Designing a helical minibinder against a nucleotidyltransferase substrate-binding protein

A phenylalanine flanked in sequence by a glutamate and a threonine marks this largely helical site on a nucleotidyltransferase substrate-binding protein from Gammaproteobacteria. Every structure and effect on binding described here came from computation rather than experiment.

Target sequence: MLDFSSLKAGINSLQESIEVISRYTQANPSKDTPEFRTFRAGVIQNFEFTYELSWKAMRAWLAENLGKTTVDGITRKELFRLAAEHKLIDNVEPWFEYHYQRNQTSHTYEEKTAVEVYSVVNDFLQHSKKLSSRLNEKND

Starting binder: MKDKKELLKRAKRFLKILRKFLDEMEDNGDDGDDGNDDIVKIIDKFFRKQIKHFEEFMKFLEKQ

Computed backbone of the complex, before any changes:
């Protein structure tokens, strides 16, 4: 019915990017290397793209089950509230935070923004895994 | 619309970075390194997987 394979691939890619930077820093504690900066960029880009895949998957499920007009023109916060109402996610507040962090990466490449994204990526990974699982369970 | 074009641009930029890094690693791959062989292989595999993933992501975006 709906195809969520892109979201699943994004979640896997994000998880790998987090694992790789963790392994690198254990072997190479210096964070002042081109390798570290590239892995950090990878985590940020994977966060951005998996976040986009996540809310688009929510929108697709909601449009299919409630009608396209229900999701036309709604804000991202309204989308997350509907997703929570239909038990695609448990709590809107983490997703409001992910939306905020995603917007910050669009406006700057500064190291401070990268650090702030790091503060949420592990929680985001877990919440996106739950979302993917629920979308598959409800995809009938 | 604007999000799609911006995301494609960011994906293309990141792909360029990854490909450049792989090219540099291949040029240095004849050094016969011993101590960090596993980490170099992990980096190479990761970057190749990232390239494939982001190419598929761009295809997904174009269908939107």
């Amino acid at each position: 019915m709906l195809d969520f394979s892109s979201l699943k691939a994004g979640i896997n890619s994000l998880q790998e990017s987090i694992e790789v930077i963790s392994r690198y820093t254990q072997a190479n504690p210096s964070k002042d290397t081109p390798e570290f900066r590239t892995f950090r960029a990878g985590v940020i880009q994977n966060f951005e793209f998996t976040y986009e895949l996540s809310w688009k998957a929510m929108r697709a499920w909601l449009a299919e089950n409630l009608g396209k007009t229900t999701v036309d023109g709604i804000t991202r916060k309204e989308l997350f509230r509907l997703a929570a109402e239909h038990k695609l996610i448990d709590n809107v507040e983490p997703w409001f935070e992910y939306h905020y962090q995603r917007n910050q990466t669009s406006h700057t490449y500064e190291e401070k923004t990268a650090v702030e994204v790091y503060s949420v990526v592990n929680d985001f990974l877990q919440h996106s895994k739950k979302l993917s699982s629920r979308l598959n369970e409800k995809n009938d | 619309m604007k999000d799609k074009k911006e995301l494609l641009k960011r994906a293309k930029r990141f792909l360029k970075i990854l490909r450049k890094f792989l090219d540099e690693m291949e040029d240095n791959g004849d050094d016969g390194d011993d101590g960090n062989d596993d980490i170099v292989k992990i980096i190479d595999k990761f970057f190749r997987k990232q390239i494939k993933h982001f190419e598929e992501f761009m295809k997904f975006l174009e269908k939107q």

That residue, target Phe49, lay against both helices of the 64-residue binder. Each variant was made from the best design so far, the working design, and compared with it. All swaps were in the binder.

1. Arg10Gln, Ile43Leu and Phe57Tyr altered both helices. Arg10 had formed a salt bridge with target Glu48 and hydrogen bonds to Tyr109 and the Thr105 backbone; Ile43 had touched target Phe39, and Phe57 target Phe49 and Leu53. Predicted affinity decreased, and the starting design was retained. No reliable pose emerged; the lost charge or a hydroxyl added among nonpolar neighbours may have contributed.

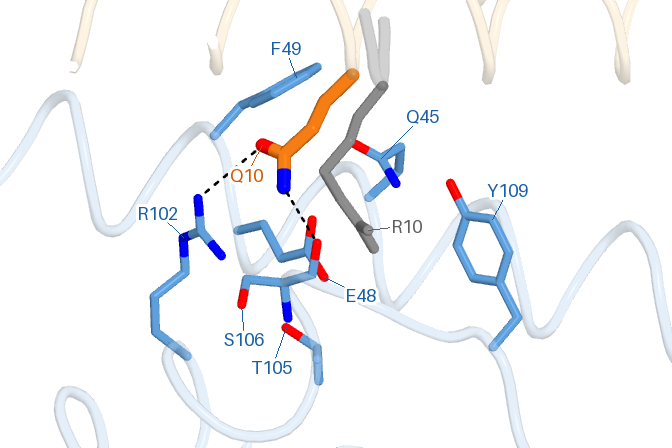
Arg10Gln near target Glu48, Thr105 and Tyr109, with the old side chain gray, the new one orange and target residues blue. Throughout, dashed lines are the polar contacts of just the one model drawn; the description keeps to bonds found in a majority of the models.

2. Met25Phe changed a residue without steady target contacts, while Phe47Leu shrank one resting on target Thr38 and Phe39. The pair was predicted to be beneficial and entered the working design. Neither new side chain touched the target consistently, so the contacts left the gain unexplained.

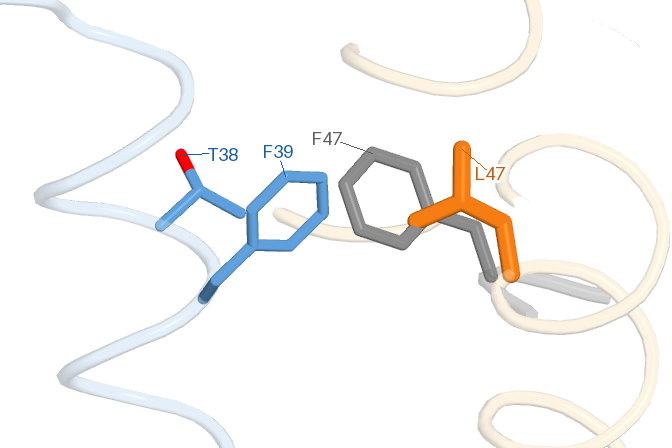
Phe47Leu beside target Thr38 and Phe39.

3. Gln50Ser, Phe54Trp, Phe60Asn and Gln64Trp came together. On the target, Gln50 had hydrogen-bonded to Ser13 and Asn46, Phe54 had met Gln45, Asn46 and Phe49, Phe60 had met Ser6 and Leu53, and Gln64 had grazed Lys56. A large predicted loss ruled the variant out. It could not be placed reliably, perhaps because central packing and hydrogen bonds were disturbed at once.

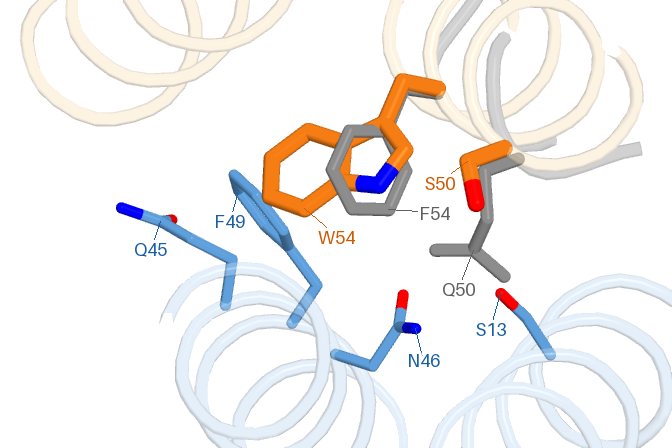
Phe54Trp and Gln50Ser near target Ser13, Gln45, Asn46 and Phe49.

4. Ala11Gly, Phe46His and Glu56Tyr followed. Ala11 had touched target Phe49, Phe46 had covered target Glu16, Ser17, Val20 and Phe39, and Glu56 had lacked a steady partner. Predicted affinity increased, and all three were kept. Gly11 barely reached the target, but His46 hydrogen-bonded to target Glu16 and Tyr56 to target Ser6. Polar rings may have suited these partly polar surfaces, though no swap was tested alone.

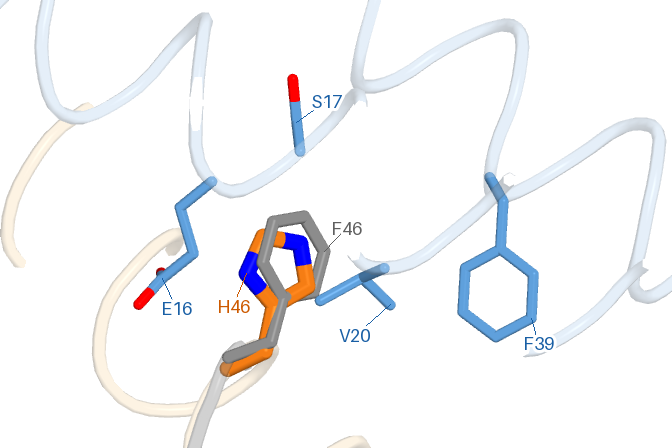
Phe46His beside target Glu16, Ser17, Val20 and Phe39.

5. Arg13Glu, Phe21Ala and Ile39Leu were combined. Arg13 then had no steady contact, Phe21 lay on target Glu35, Thr38 and Phe39, and Ile39 on target Arg23. The set was predicted to be deleterious and was dropped. Ala21 reached only target Thr38, Leu39 made glancing contacts, and Glu13 found no partner. Losing the ring's broad coverage was a plausible cause.

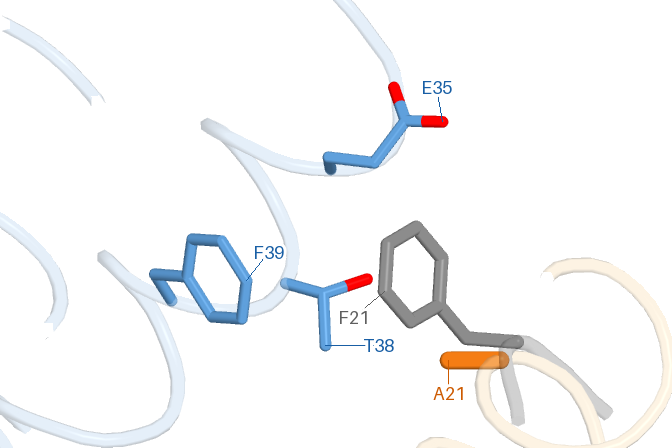
Phe21Ala beside target Glu35, Thr38 and Phe39.

6. Leu7Asn, Gly11Ser, His46Arg and Gln64Tyr were next. Leu7 had packed against target Glu48, Phe49 and Glu52, and His46 against target Glu16, Ser17 and Val20; Gly11 and Gln64 had made only slight contact. Predicted affinity decreased sharply, and none was kept. Without a dependable pose, polar groups introduced beside target Phe49 remained only one possible explanation.

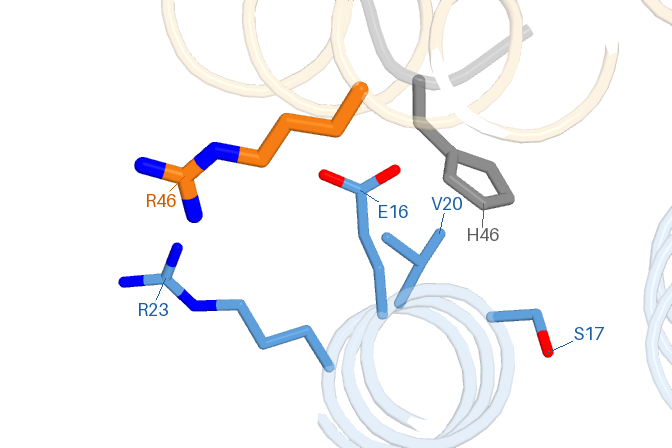
His46Arg, overlaid on the working design's pose, near target Glu16, Ser17, Val20 and Arg23.

7. Phe14Met and Phe57Trp replaced two rings, the first lying over target Ala41, Gly42 and Gln45, the second against target Ala9, Gly10, Phe49 and Leu53. The result was a large predicted loss, and the pair was discarded. The pose was uncertain, but tryptophan may have been too bulky for its closely surrounded position.

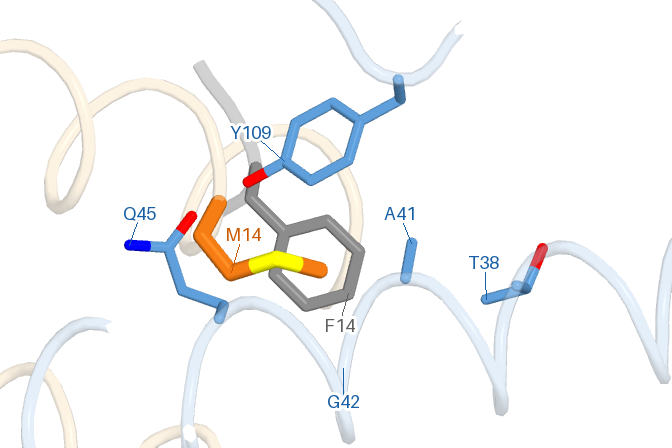
Phe14Met near target Ala41, Gly42 and Gln45.

8. Ile39Leu returned alone, at the position touching target Arg23. It gave a predicted gain and joined the working design. Leucine touched the same arginine, so the contacts offered no explanation, although its greater helix propensity may have helped. The result also pointed to Arg13Glu or Phe21Ala as the liability in variant 5.

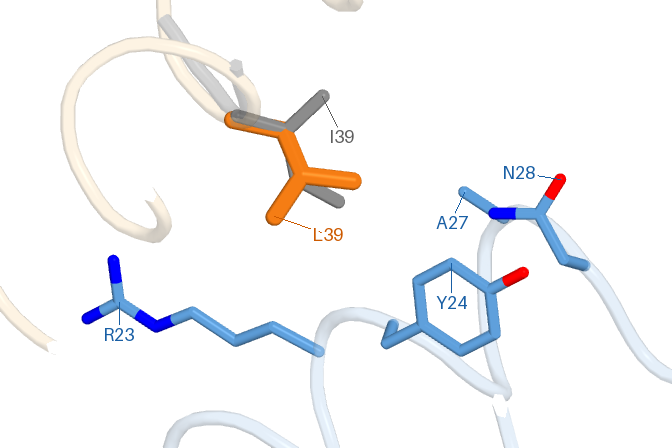
Ile39Leu near target Arg23, Tyr24, Ala27 and Asn28.

9. Leu7Gln, Arg13Leu, Lys49Arg and Tyr56Val were tried together. Leu7 had packed around target Phe49, Arg13 had touched target Tyr109, Lys49 had paired with target Glu16, and Tyr56 had hydrogen-bonded to target Ser6. Predicted affinity decreased, leaving the working design unchanged. Arg49 preserved the salt bridge, but Gln7 lost target Glu48, and Leu13 and Val56 had no steady partners. Several small losses may have added up.

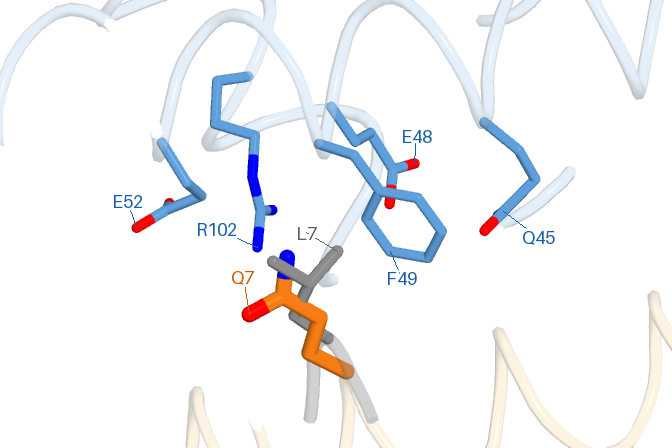
Leu7Gln beside target Glu48, Phe49 and Glu52.

10. Leu7Ala, Phe14Val and Leu18Val trimmed the first helix. Leu7 had met target Glu48, Phe49 and Glu52, and Phe14 target Ala41, Gly42 and Gln45; Leu18 had no steady target contact. The trio was predicted to be strongly deleterious and was rejected. No convincing pose remained, possibly because removing so much nonpolar bulk weakened both helix packing and the interface.

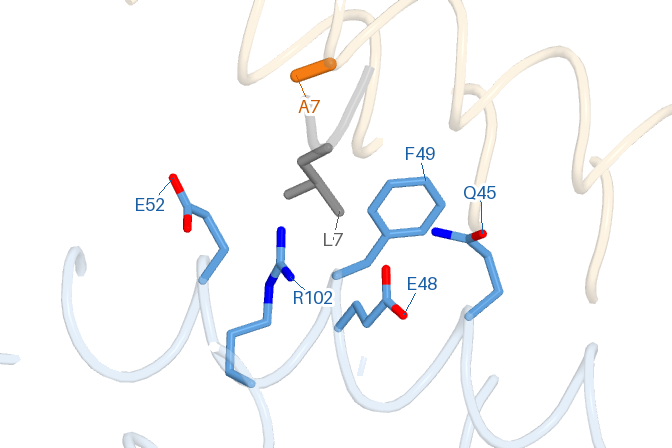
Leu7Ala, superimposed on the working design's pose, near target Glu48, Phe49 and Glu52.

11. Glu6His, Gln50Ala and Phe54Ser changed residues touching, respectively, target Ser106, target Ser13 and Asn46, and target Gln45, Asn46 and Phe49. A steep predicted loss followed, and the variant was set aside. Its placement was unreliable. As in variant 3, binder Gln50 and Phe54 had changed together, so their roles could not be separated.

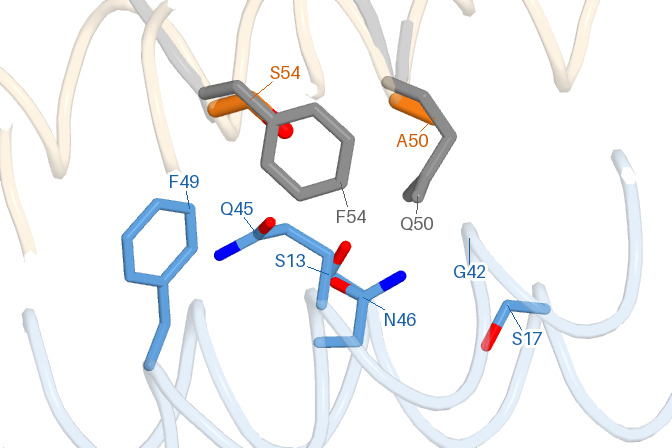
Gln50Ala and Phe54Ser, overlaid on the working design's pose, near target Ser13, Gln45, Asn46 and Phe49.

12. Met1Ser changed a terminus without steady contacts, Phe21Leu the ring on target Glu35, Thr38 and Phe39, and Gln50Leu the hydrogen-bond partner of target Ser13 and Asn46. Predicted affinity decreased greatly, and the set was abandoned. Again there was no trustworthy pose. Leucine could not supply glutamine's hydrogen bonds, though the lost ring may also have mattered.

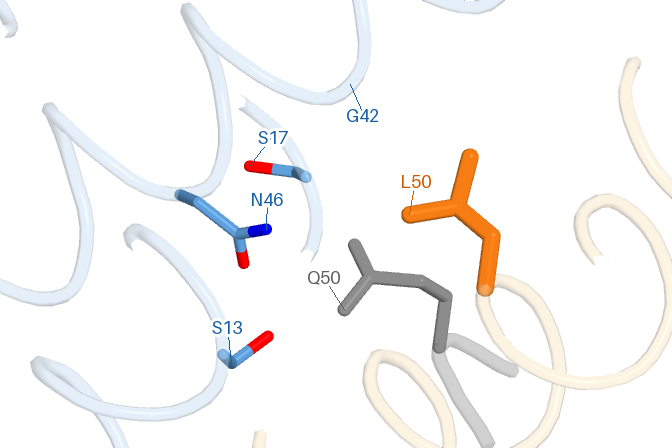
Gln50Leu near target Ser13 and Asn46.

13. Met1Ser reappeared with Asp3Glu, Leu8Ile and His53Asp. Met1 and Leu8 had no steady partners, Asp3 had brushed target Arg102, and His53 had rested on target Ser13. Predicted affinity increased, and all four were carried forward. Glu3 formed a salt bridge with target Arg76, and Asp53 hydrogen-bonded to target Ser13. These links may have outweighed the acids' proximity to target Glu52 and Glu16, and the loss of binder His46's hydrogen bond.

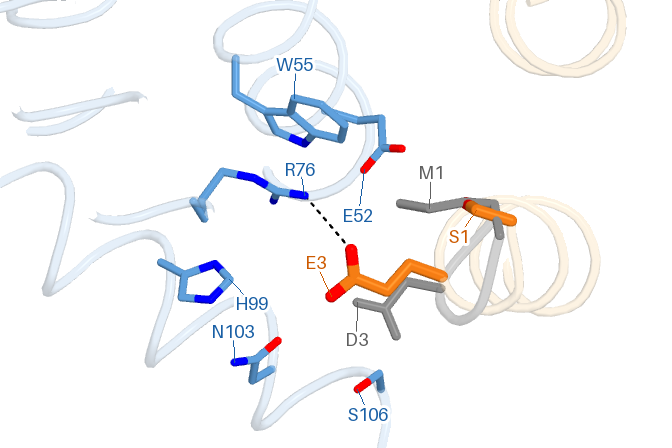
Asp3Glu and Met1Ser, shown with target Glu52, Trp55 and Arg76.

14. Lys4Ile replaced a side chain that had only skimmed target Glu52 and Lys56. It was predicted to be neutral and was not adopted. Ile4 packed against both, but binder Glu3 lost its salt bridge, so the changes may have cancelled.

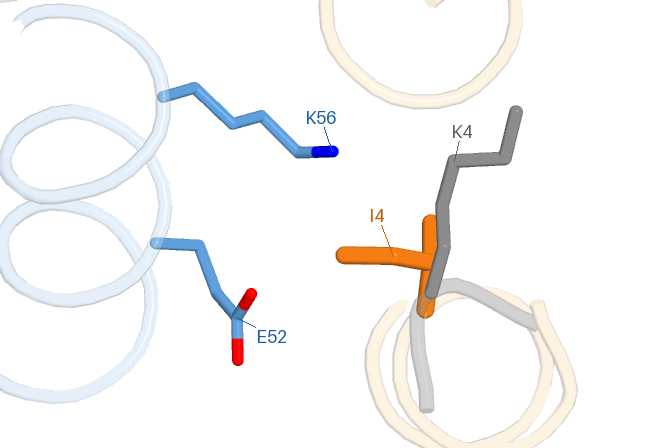
Lys4Ile beside target Glu52 and Lys56.

15. Phe14Val alone removed the ring over target Ala41, Gly42 and Gln45. Predicted affinity hardly changed, and Phe14 stayed. Val14 touched only target Gln45, while binder Gln50 and Phe54 picked up target Gly42, perhaps compensating. The ring appeared dispensable in this background.

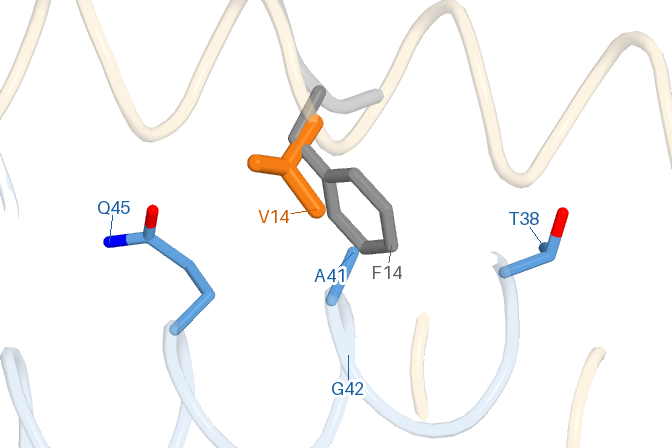
Phe14Val near target Ala41, Gly42 and Gln45.

16. Leu7Ala was joined by Arg10His and Met58Ile. Leu7 and Met58 had both touched target Phe49, while Arg10 had engaged target Glu48, Thr105 and Tyr109. There was no clear predicted gain or loss, and the working design stood. Ala7 and Ile58 still met target Phe49, and His10 hydrogen-bonded to target Glu48, which may have substituted for the salt bridge.

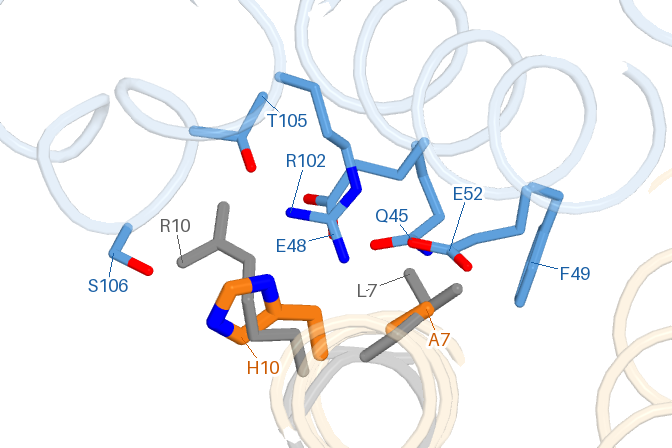
Arg10His and Leu7Ala near target Glu48, Phe49, Thr105 and Ser106.

17. Leu7Phe, Lys49Leu, Met58Leu and Gln64Ser came next. Leu7 and Met58 had flanked target Phe49, Lys49 had formed a salt bridge with target Glu16, and Gln64 had grazed target Lys56. The combination was predicted to be neutral and was not retained. Phe7 extended to target Arg102, possibly offsetting the salt bridges lost at binder positions 3 and 49.

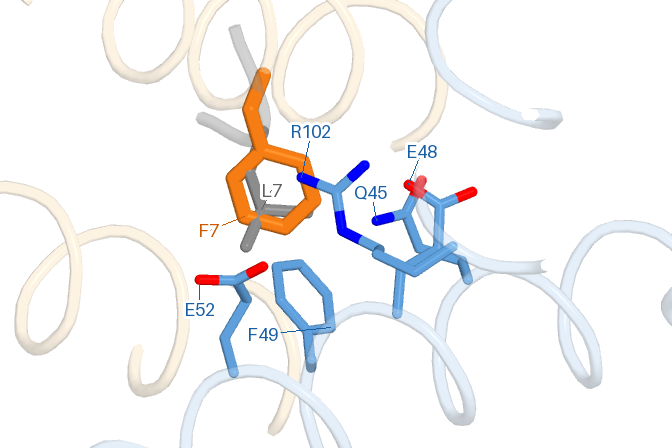
Leu7Phe among target Glu48, Phe49, Glu52 and Arg102.

18. Glu6Asp shortened a side chain by then in only faint contact with target Ser106. Predicted affinity held steady, and Glu6 remained. Asp6 merely brushed target Arg102 and Ser106, consistent with a peripheral position.

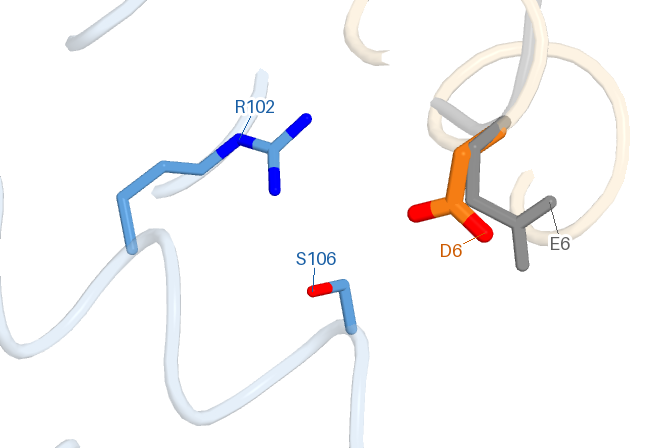
Glu6Asp near target Arg102 and Ser106.

19. Leu7Ala and Phe21Leu reduced the side chains on target Glu48, Phe49 and Glu52 and on target Glu35, Thr38 and Phe39, respectively. A predicted loss resulted, and neither was kept. Ala7 made only glancing contacts, and Leu21 held only target Thr38. Since Leu7Ala had been tolerated within variant 16, the missing ring was the likelier cause.

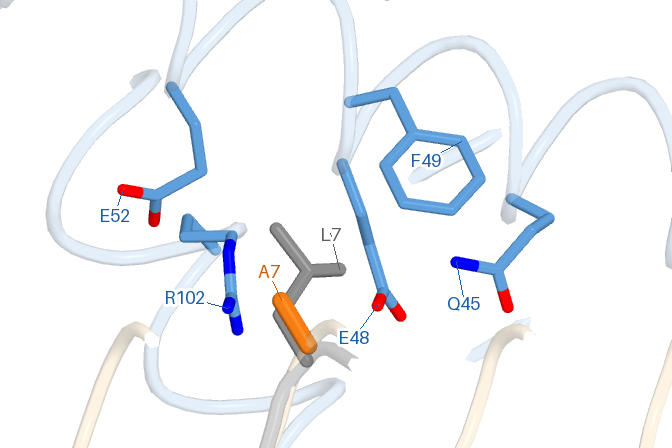
Leu7Ala near target Glu48, Phe49 and Glu52.

The best design overall was variant 13, which also carried the swaps from variants 2, 4 and 8. Its interface was confidently modelled, and its predicted affinity far exceeded that of the starting binder.

Final binder: SKEKKELIKRGKRFLKILRKFLDEFEDNGDDGDDGNDDLVKIIDKHLRKQIKDFEYFMKFLEKQ

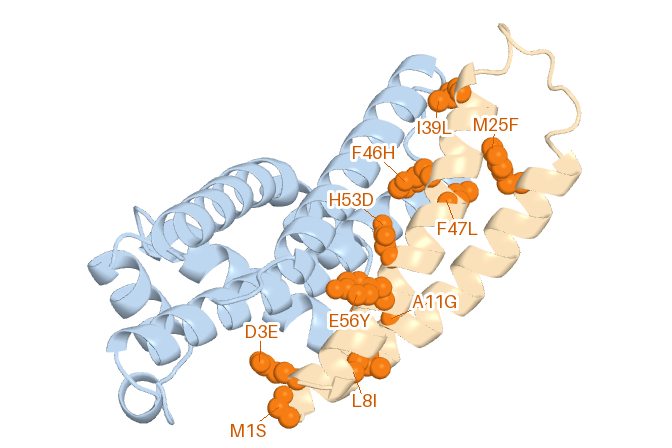
The final complex, with the target pale blue, the binder pale orange and side chains differing from the start as orange spheres.

The predictions favored a nonpolar centre around target Phe49 and Leu53, supplied by binder Leu7, Phe54, Phe57, Met58, Phe60 and Leu61. They also favored phenylalanine at binder position 21 over target Thr38 and Phe39, and leucine at 39 against target Arg23. Every variant that replaced binder Phe21, Gln50, Phe54 or Phe57 brought a predicted loss, although each contained other swaps and Gln50 had no steady contact in the final model.

Around this centre, the favored designs offered polar partners: binder Arg10 for target Glu48, Glu3 for target Arg76, Lys49 for target Glu16 and Asp53 for target Ser13, with polar rings at binder positions 46 and 56. No single salt bridge appeared essential, and binder positions 4, 6, 7 and 14 tolerated some substitution. The predictions argued against shrinking binder Phe21, replacing the central rings with larger or polar side chains, removing the amide at position 50, or trimming several nonpolar residues of the first helix at once.